# Antibody variants at the surface of a PadR-family regulator

## Sequences and binding site

The target is an archaeal transcription regulator PadR N-terminal domain-containing protein: MVKNHLDLIILRLLKSKPRWGYEVNLEIRDRFKVYLSAGTLYPLLHSMEEKGYLQAVWEAEGGRGRKVYRITPRGEEFLTAGARAAEEFLRRIQYEAEIGPFQQKHV

The starting binder is an antibody Fv: VH: QVQLVQSGAEVKKPGASVKVSCKASGYTFTSYYMNWVRQAPGQGLEWMGEIFPEIGIPYYDEKFQGRVTMTRDTSISTAYMELSRLRSDDTAVYYCARGERKKKPTDDYWGQGTTVTVSS VL: DIQMTQSPSFLSASVGDRVTITCRASQSIVNFLAWYQQKPEKAPKRLIYKASNLDSGVPSRFSGSGSGTEFTLTISSLQPEDFATYYCQQLLDYPITFGQGTKLEIK

Modelled complex:
Amino acid sequence: MVKNHLDLIILRLLKSKPRWGYEVNLEIRDRFKVYLSAGTLYPLLHSMEEKGYLQAVWEAEGGRGRKVYRITPRGEEFLTAGARAAEEFLRRIQYEAEIGPFQQKHV
Amino acid sequence: QVQLVQSGAEVKKPGASVKVSCKASGYTFTSYYMNWVRQAPGQGLEWMGEIFPEIGIPYYDEKFQGRVTMTRDTSISTAYMELSRLRSDDTAVYYCARGERKKKPTDDYWGQGTTVTVSS
Amino acid sequence: DIQMTQSPSFLSASVGDRVTITCRASQSIVNFLAWYQQKPEKAPKRLIYKASNLDSGVPSRFSGSGSGTEFTLTISSLQPEDFATYYCQQLLDYPITFGQGTKLEIK
């Protein structure tokens, strides 16, 4: 379940702004309380780049480069389709079971 | 002034583990990467990995993945490198070194090195 | 992985000579390259960062040049204290890698 959505989570984070791998990991931990090792996260980022969902650009930190990822148009299409599928899945299994509509409107 | 002071020399048997400490002073410990580099006798420098102390997330060279653990204790500004299942070719001097993190280039700082000898 | 290859591996020279050491990267590292000097039983000392910028306190006889895949460290007039081993290091991408070293010996 989480692995199938991890690429969508990453794409959503990168849609809001470009981020380097460290920032992606930090946001995932802070928002979802899921810790990813570097050995899990960086191969996934590389795979997503290979699939054309992400584009990396290099930035400087003093004498050091760092790889900053941004979402591509192909990645945005994948995110949009995946988000719609996830919304439809949740709506179908949670429909009519929900009581207390305020839980669904919280900002 | 910036200092990186490492723990003392260690002698280990094959199969054991070693944990080297690196105590930082004179700068904001959480603001810079900490790198670990080793050097076998008569050999070149070998990067092992790094950790960003603010978050504690390491990156390891694949060569050491599964045997190395890099950690830190921010309350005492100390980084640690632990290498397990030691073998004789792990005999080396192990250095900690402060890595660049700021947009402006910063001065270079290394620990004095910790000699680890693995002998049967 | 980005491989860094230094040449020569050994260099014999006299005080006053002009010395050139080269470092070649297996793929472009832009200018994210550092040069280090190491004397026996001492930690390495960085001389150059971002290919051509001299670290503070480093004598002006040291200079660096290059970009992309080929880089050069030059010592314009060799001094007795310059006999050491020299390493290049790329800082573009993980894993961070060093060249194999160049030992500079007195002739």

Numbering is sequential along each chain. The prefixes H: and L: mark the binder's heavy and light chains, and residues without a prefix belong to the target. All structures are modelled, and the binding effects estimated from them have not been tested by experiment.

The site has two adjoining parts. One is a hairpin running from Trp58 through Glu61, Gly62 and Gly63 to Arg64 and Gly65, met by CDR-H1, CDR-H3 and the light chain, with a salt bridge from H:Glu50 to Arg64. The other is a largely helical face bearing Trp20, Tyr22, Asn25, Leu26 and Tyr42, met mainly by CDR-H2. Each mutant is made from and compared with the current lead, initially the starting Fv.

## The hairpin and its aromatic neighbours

H:F52L + H:R101H yields a binder predicted to grip the target less firmly than the current lead. In the lead, H:Phe52 rests against Tyr22, and H:Arg101 forms a salt bridge with Glu61 while lying near the like-charged Arg66. The mutant has no reliable bound structure, so the cost cannot be assigned to either the lost ring or the lost charge.

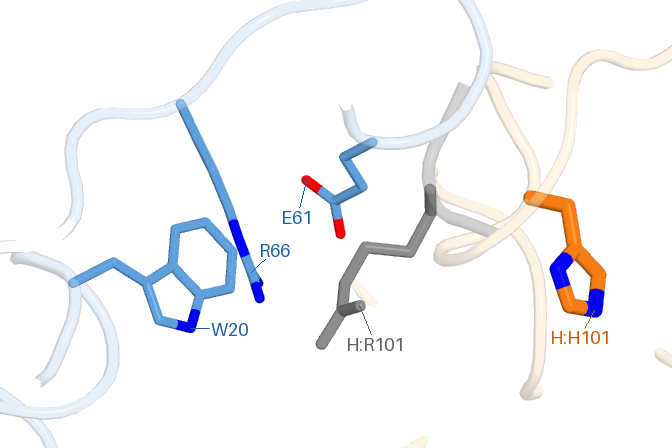
H:R101H is shown with Trp20, Glu61 and Arg66, with the old side chain gray, the new one orange and target residues blue. Each close-up shows one of several predicted models, with close polar atoms joined by dashes; only those that persist from model to model count as bonds in the text.

With H:K102T + L:K50H present, the binder's hold is expected to loosen. Both lysines sit at the hairpin tip, where H:Lys102 shares a backbone hydrogen bond with Gly62 and L:Lys50 lies against Gly62 and Gly63. Branched threonine or the histidine ring may fit this turn poorly, but the mutant's placement is too uncertain to tell.

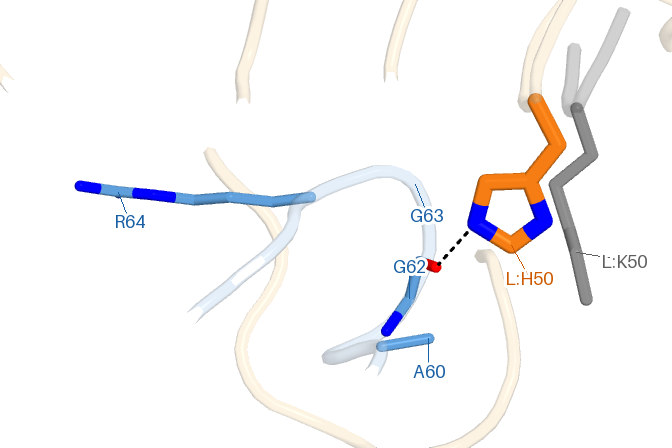
L:K50H is shown with Ala60, Gly62, Gly63 and Arg64.

Against the current lead, H:Y33D + L:F32Y is computed to be weaker. H:Tyr33 contacts Trp20 and Arg64, while L:Phe32 covers Ala60 and Gly63 through Gly65. The edits exchange one ring for a short acid and add a hydroxyl to the other, and no dependable model shows which matters.

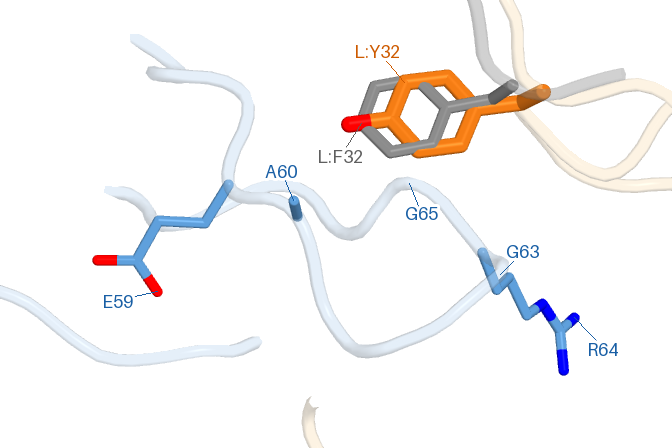
L:F32Y is shown with Glu59, Ala60, Gly63, Arg64 and Gly65.

H:R101K + L:D93R gives a binder whose predicted grip is less firm than the lead's. Lysine keeps the charge that pairs H:Arg101 with Glu61, though with shorter reach, and arginine reverses the charge of L:Asp93 beside Trp58. The new contacts are unresolved, leaving the cause open.

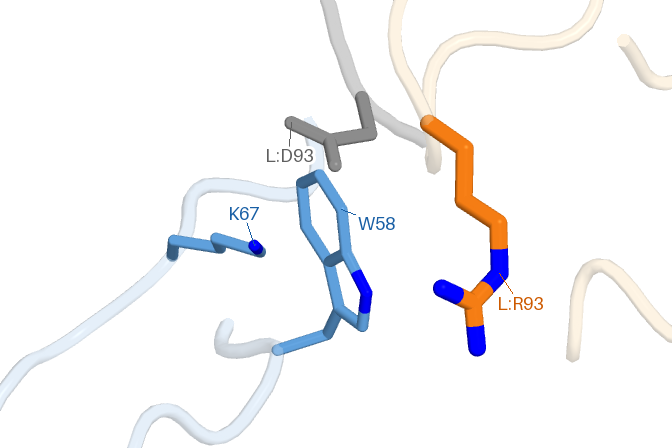
L:D93R is shown with Trp58 and Lys67.

With H:R101L + L:Y94A in place, the hold is expected to stay about the same. H:Leu101 trades the Glu61 salt bridge for packing against Trp20 and a hydrogen bond to Arg66 involving the backbone. L:Ala94 loses the tyrosine's hydrogen bond to Arg64, and H:Lys102 loses its bond to Gly62. In possible compensation, L:Lys50 bonds to the backbone of Ala60 and Gly62, and L:Ile96 meets Arg64. The starting Fv remains the lead.

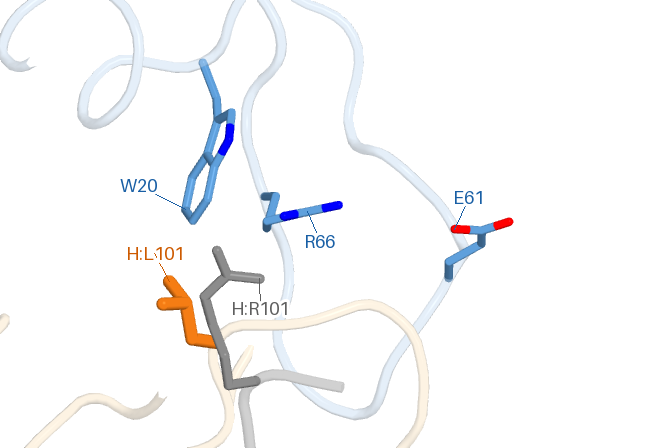
H:R101L is shown with Trp20, Glu61 and Arg66.

Against the current lead, H:Y33R + L:V30Q is predicted to be far stronger. H:Arg33 keeps the tyrosine's packing against Arg64, despite their like charges, and adds a salt bridge to Glu61. L:Gln30 only grazes Trp58, where valine had no lasting contact. H:Phe52 gains Trp20 and L:Ile96 gains Arg64, while L:Tyr94 loses its hydrogen bond. The new salt bridge is a plausible contributor, although neither edit is tested alone. Both are carried forward in the new lead.

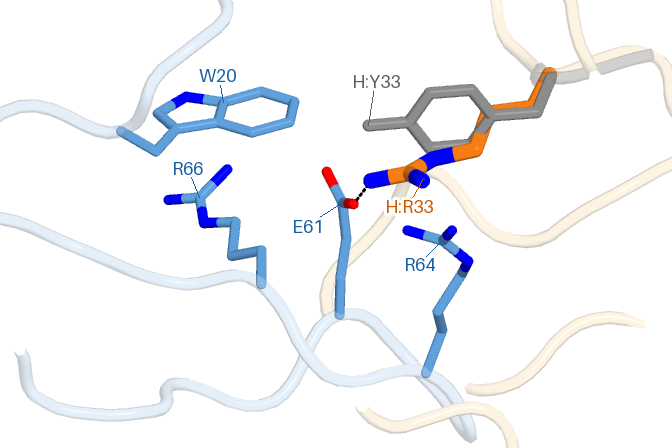
H:Y33R is shown with Trp20, Glu61, Arg64 and Arg66.

H:R33F + L:F32L yields a binder modelled to grip far less firmly than this new lead. Phenylalanine cannot form the salt bridge to Glu61, and leucine lacks the flat face that L:Phe32 lays over the glycine-rich turn. Either loss could matter, but the mutant cannot be placed on the target with confidence.

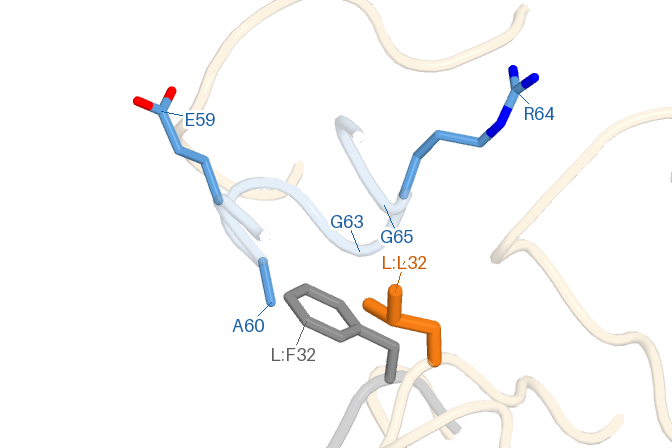
L:F32L is shown with Glu59, Ala60, Gly63, Arg64 and Gly65.

When H:Y59R + L:F32M is present, the hold is predicted to loosen greatly. In the lead, H:Tyr59 lies against Ala38 and Tyr42, and L:Phe32 against the hairpin. Flexible chains thus replace rings on both parts of the site, which may cost packing, though no trustworthy bound structure confirms it.

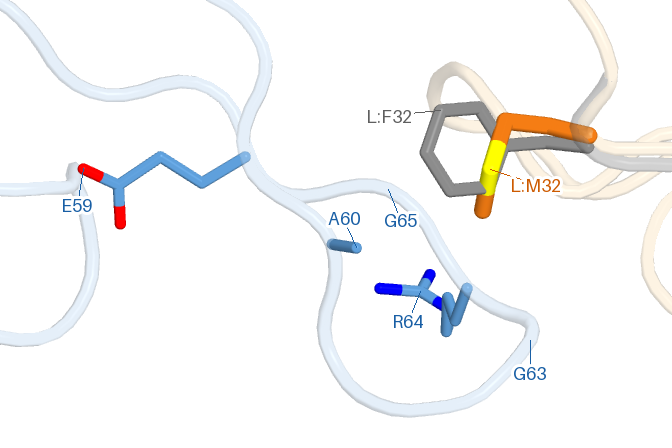
L:F32M, laid onto the earlier design's pose, is shown with Glu59, Ala60, Gly63, Arg64 and Gly65.

Relative to the current lead, H:R33S + H:F52P is computed to be far weaker. H:Ser33 makes no lasting contact, giving up both Glu61 and Arg64. H:Pro52 still meets Tyr22 but no longer Trp20. An added backbone hydrogen bond between L:Leu91 and Arg64 apparently does not offset what the smaller side chains lose.

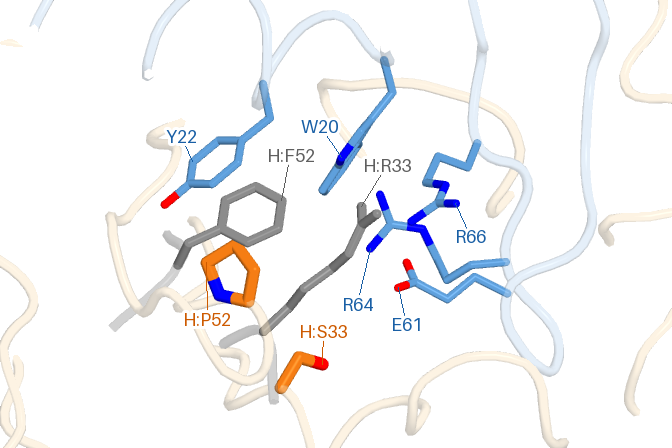
H:R33S + H:F52P is shown with Trp20, Tyr22, Glu61, Arg64 and Arg66.

H:R101Y + L:L92V produces a binder expected to grip less firmly than the lead. H:Tyr101 retains the contact that arginine now makes with Trp20 but loses the Glu61 salt bridge, while L:Val92 meets Trp58 as leucine does. The backbone bond of H:Lys102 moves from Gly62 to Glu61, and L:Phe32 leaves Gly63, suggesting a less favorable seating of the hairpin.

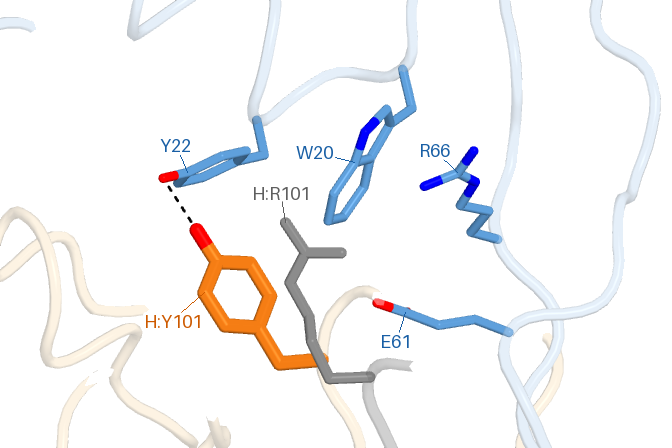
H:R101Y is shown with Trp20, Tyr22, Glu61 and Arg66.

## CDR-H2, the helical face and the adjoining loops

With H:F52D + L:D93V present, the predicted hold loosens sharply. Aspartate replaces the ring lying against Trp20 and Tyr22, and valine replaces the acid beside Trp58. Burying a carboxylate among aromatic rings is generally costly, but this remains an inference because the mutant's binding geometry is uncertain.

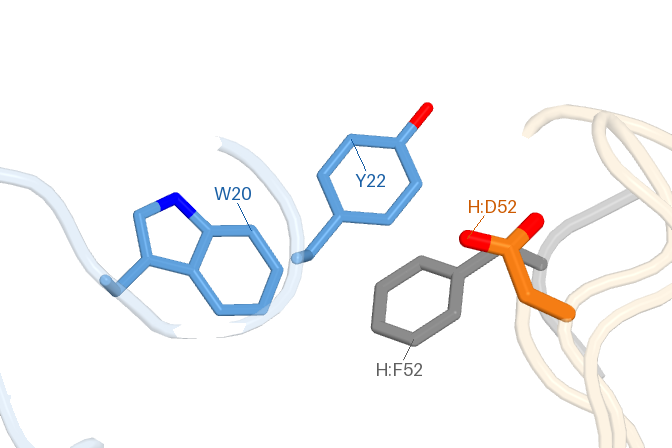
H:F52D is shown with Trp20 and Tyr22.

Against the current lead, H:I55G + H:R101D is modelled as stronger. H:Gly55 exchanges isoleucine's packing on Tyr22 for backbone hydrogen bonds with Tyr22 and Arg29, and H:Ile57 gains contact with Tyr22 and Leu26. H:Asp101 only brushes Glu61 and Gly62, giving up Trp20 and the salt bridge but removing a positive charge near Arg66. H:Glu100, H:Lys102 and H:Lys103 also lose contacts with Gly62. A closer CDR-H2 fit, reduced repulsion or both may outweigh these losses. This mutant becomes the lead.

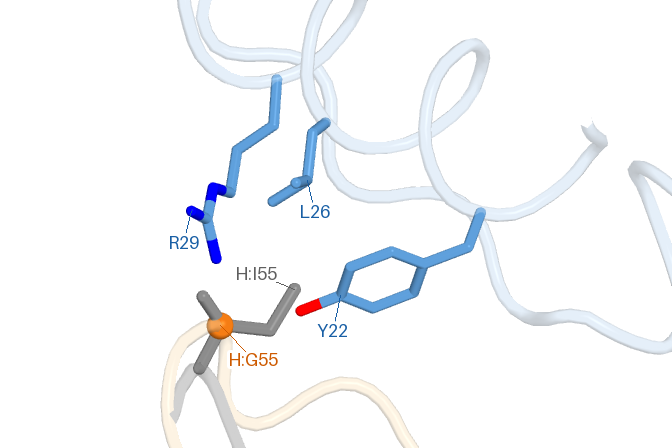
H:I55G is shown with Tyr22, Leu26 and Arg29.

H:F52Y + H:P58L yields a binder predicted to grip far less firmly than the current lead. H:Tyr52 keeps phenylalanine's contacts with Trp20 and Tyr22, and H:Leu58, like proline, scarcely reaches Ala38. H:Ile57 loses Leu26, but the contacts do not explain so large a drop.

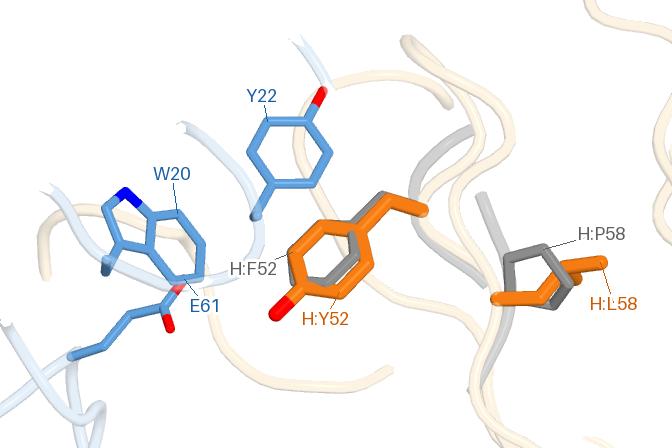
H:F52Y + H:P58L is shown with Trp20, Tyr22 and Glu61.

With H:G55M + H:I57W in place, the hold is expected to tighten. H:Met55 replaces glycine's hydrogen bonds with packing across Tyr22, Asn25, Leu26, Arg29 and Tyr35. H:Trp57 leaves Leu26, keeps Tyr22 and Asn25, and extends to Gly21, Tyr35, Ser37, Ala38, Leu41 and Tyr42. It also hydrogen-bonds to the Leu36 backbone. H:Gly56 gains a backbone bond to Tyr35, and H:Lys102 regains Gly62. Together the larger side chains appear to fill the helical face more completely, and both pass into the new lead.

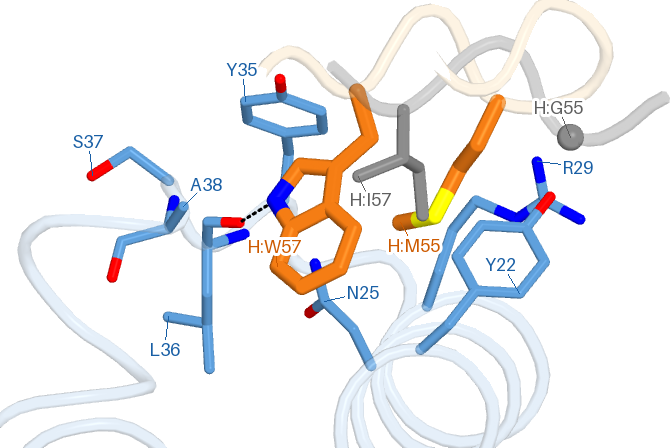
H:G55M + H:I57W is shown with Tyr22, Asn25, Arg29, Tyr35, Leu36, Ser37 and Ala38.

Compared with the current lead, H:M55F + L:Y94Q is computed to be far weaker. H:Phe55 reaches only Tyr22 and Leu26, H:Gly56 and H:Trp57 lose Tyr35, and the bond to Leu36 disappears. The rigid ring may follow this surface less well than methionine. L:Gln94 also gives up tyrosine's packing against Tyr42, merely skimming it and Arg64, so either edit may contribute.

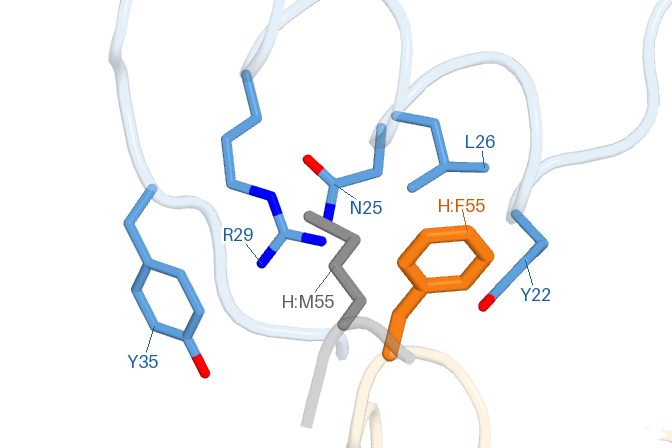
H:M55F is shown with Tyr22, Asn25, Leu26, Arg29 and Tyr35.

H:W57F + L:I96F gives a binder whose modelled grip is much less firm than the lead's. H:Phe57 has no indole NH to offer the Leu36 backbone, and its smaller ring loses Gly21, Tyr35 and Leu41. L:Phe96 contacts Arg64 as isoleucine does, while L:Tyr94 trades Tyr42 for a hydrogen bond to Arg64. The backbone bonds of H:Gly56 and H:Lys102 are lost too. The contacts suggest a role for the indole without excluding the light-chain edit.

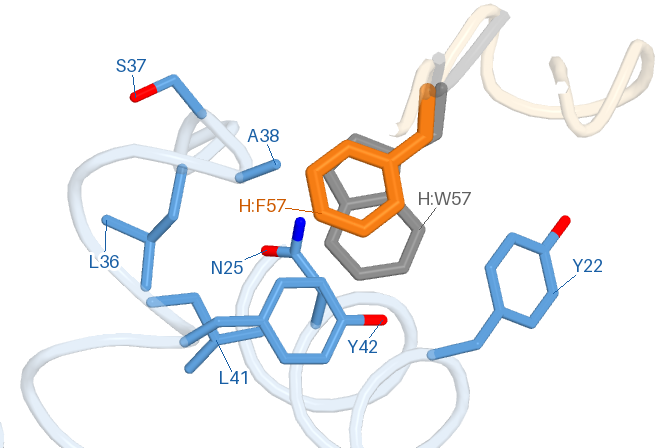
H:W57F is shown with Tyr22, Asn25, Leu36, Ser37, Ala38, Leu41 and Tyr42.

When H:F52I + L:F32E is present, the hold is predicted to loosen greatly. Isoleucine replaces the ring against Trp20 and Tyr22, and glutamate replaces the ring over the hairpin turn. No reliable complex emerges, but the result agrees with the other mutants that alter either phenylalanine.

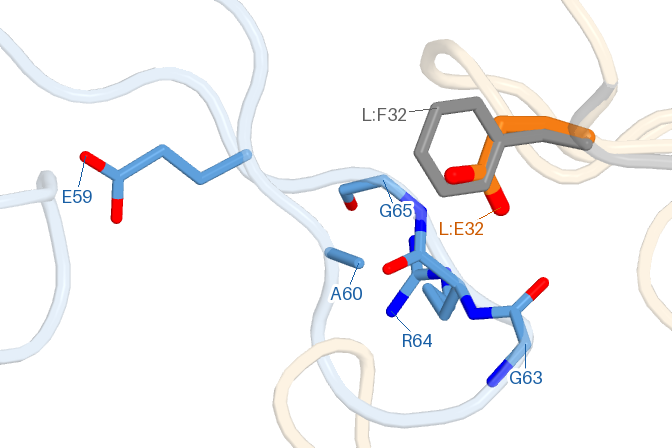
L:F32E, laid onto the earlier design's pose, is shown with Glu59, Ala60, Gly63, Arg64 and Gly65.

## The whole interface

The best design overall differs from the start by H:Y33R + H:I55M + H:I57W + H:R101D + L:V30Q. It is predicted to bind far more strongly than the starting Fv, and its interface is modelled with confidence.

Its sequence is: VH: QVQLVQSGAEVKKPGASVKVSCKASGYTFTSYRMNWVRQAPGQGLEWMGEIFPEMGWPYYDEKFQGRVTMTRDTSISTAYMELSRLRSDDTAVYYCARGEDKKKPTDDYWGQGTTVTVSS VL: DIQMTQSPSFLSASVGDRVTITCRASQSIQNFLAWYQQKPEKAPKRLIYKASNLDSGVPSRFSGSGSGTEFTLTISSLQPEDFATYYCQQLLDYPITFGQGTKLEIK

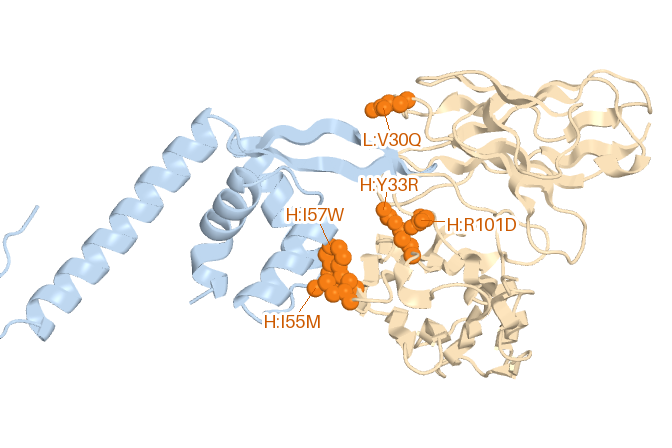
The final complex is shown with the target pale blue, the binder pale orange and the side chains that differ from the start as orange spheres.

Because the edits come in pairs, preferences at single positions are inferences. On the helical face, the predictions favor broad packing with well-placed hydrogen bonds: flexible H:Met55 reaching from Tyr22 to Tyr35, the large ring and donor of H:Trp57 beside Leu36, H:Phe52 against Trp20 and Tyr22, and H:Tyr59 and L:Tyr94 against Tyr42.

At the hairpin, they favor complementary charges, with H:Arg33 pairing with Glu61 and H:Glu50 with Arg64. The flat ring of L:Phe32 covers the turn, H:Lys102 and L:Leu91 bond to its backbone, and L:Leu92 and L:Asp93 meet Trp58. A further salt bridge from H:101 appears dispensable, as designs bearing leucine or aspartate there hold level or improve alongside their partner edits.

The predictions disfavor mutants that replace H:Phe52 or L:Phe32, even with tyrosine, and those that remove the charge of H:Arg33, shrink H:Trp57 or exchange H:Met55 for a rigid ring.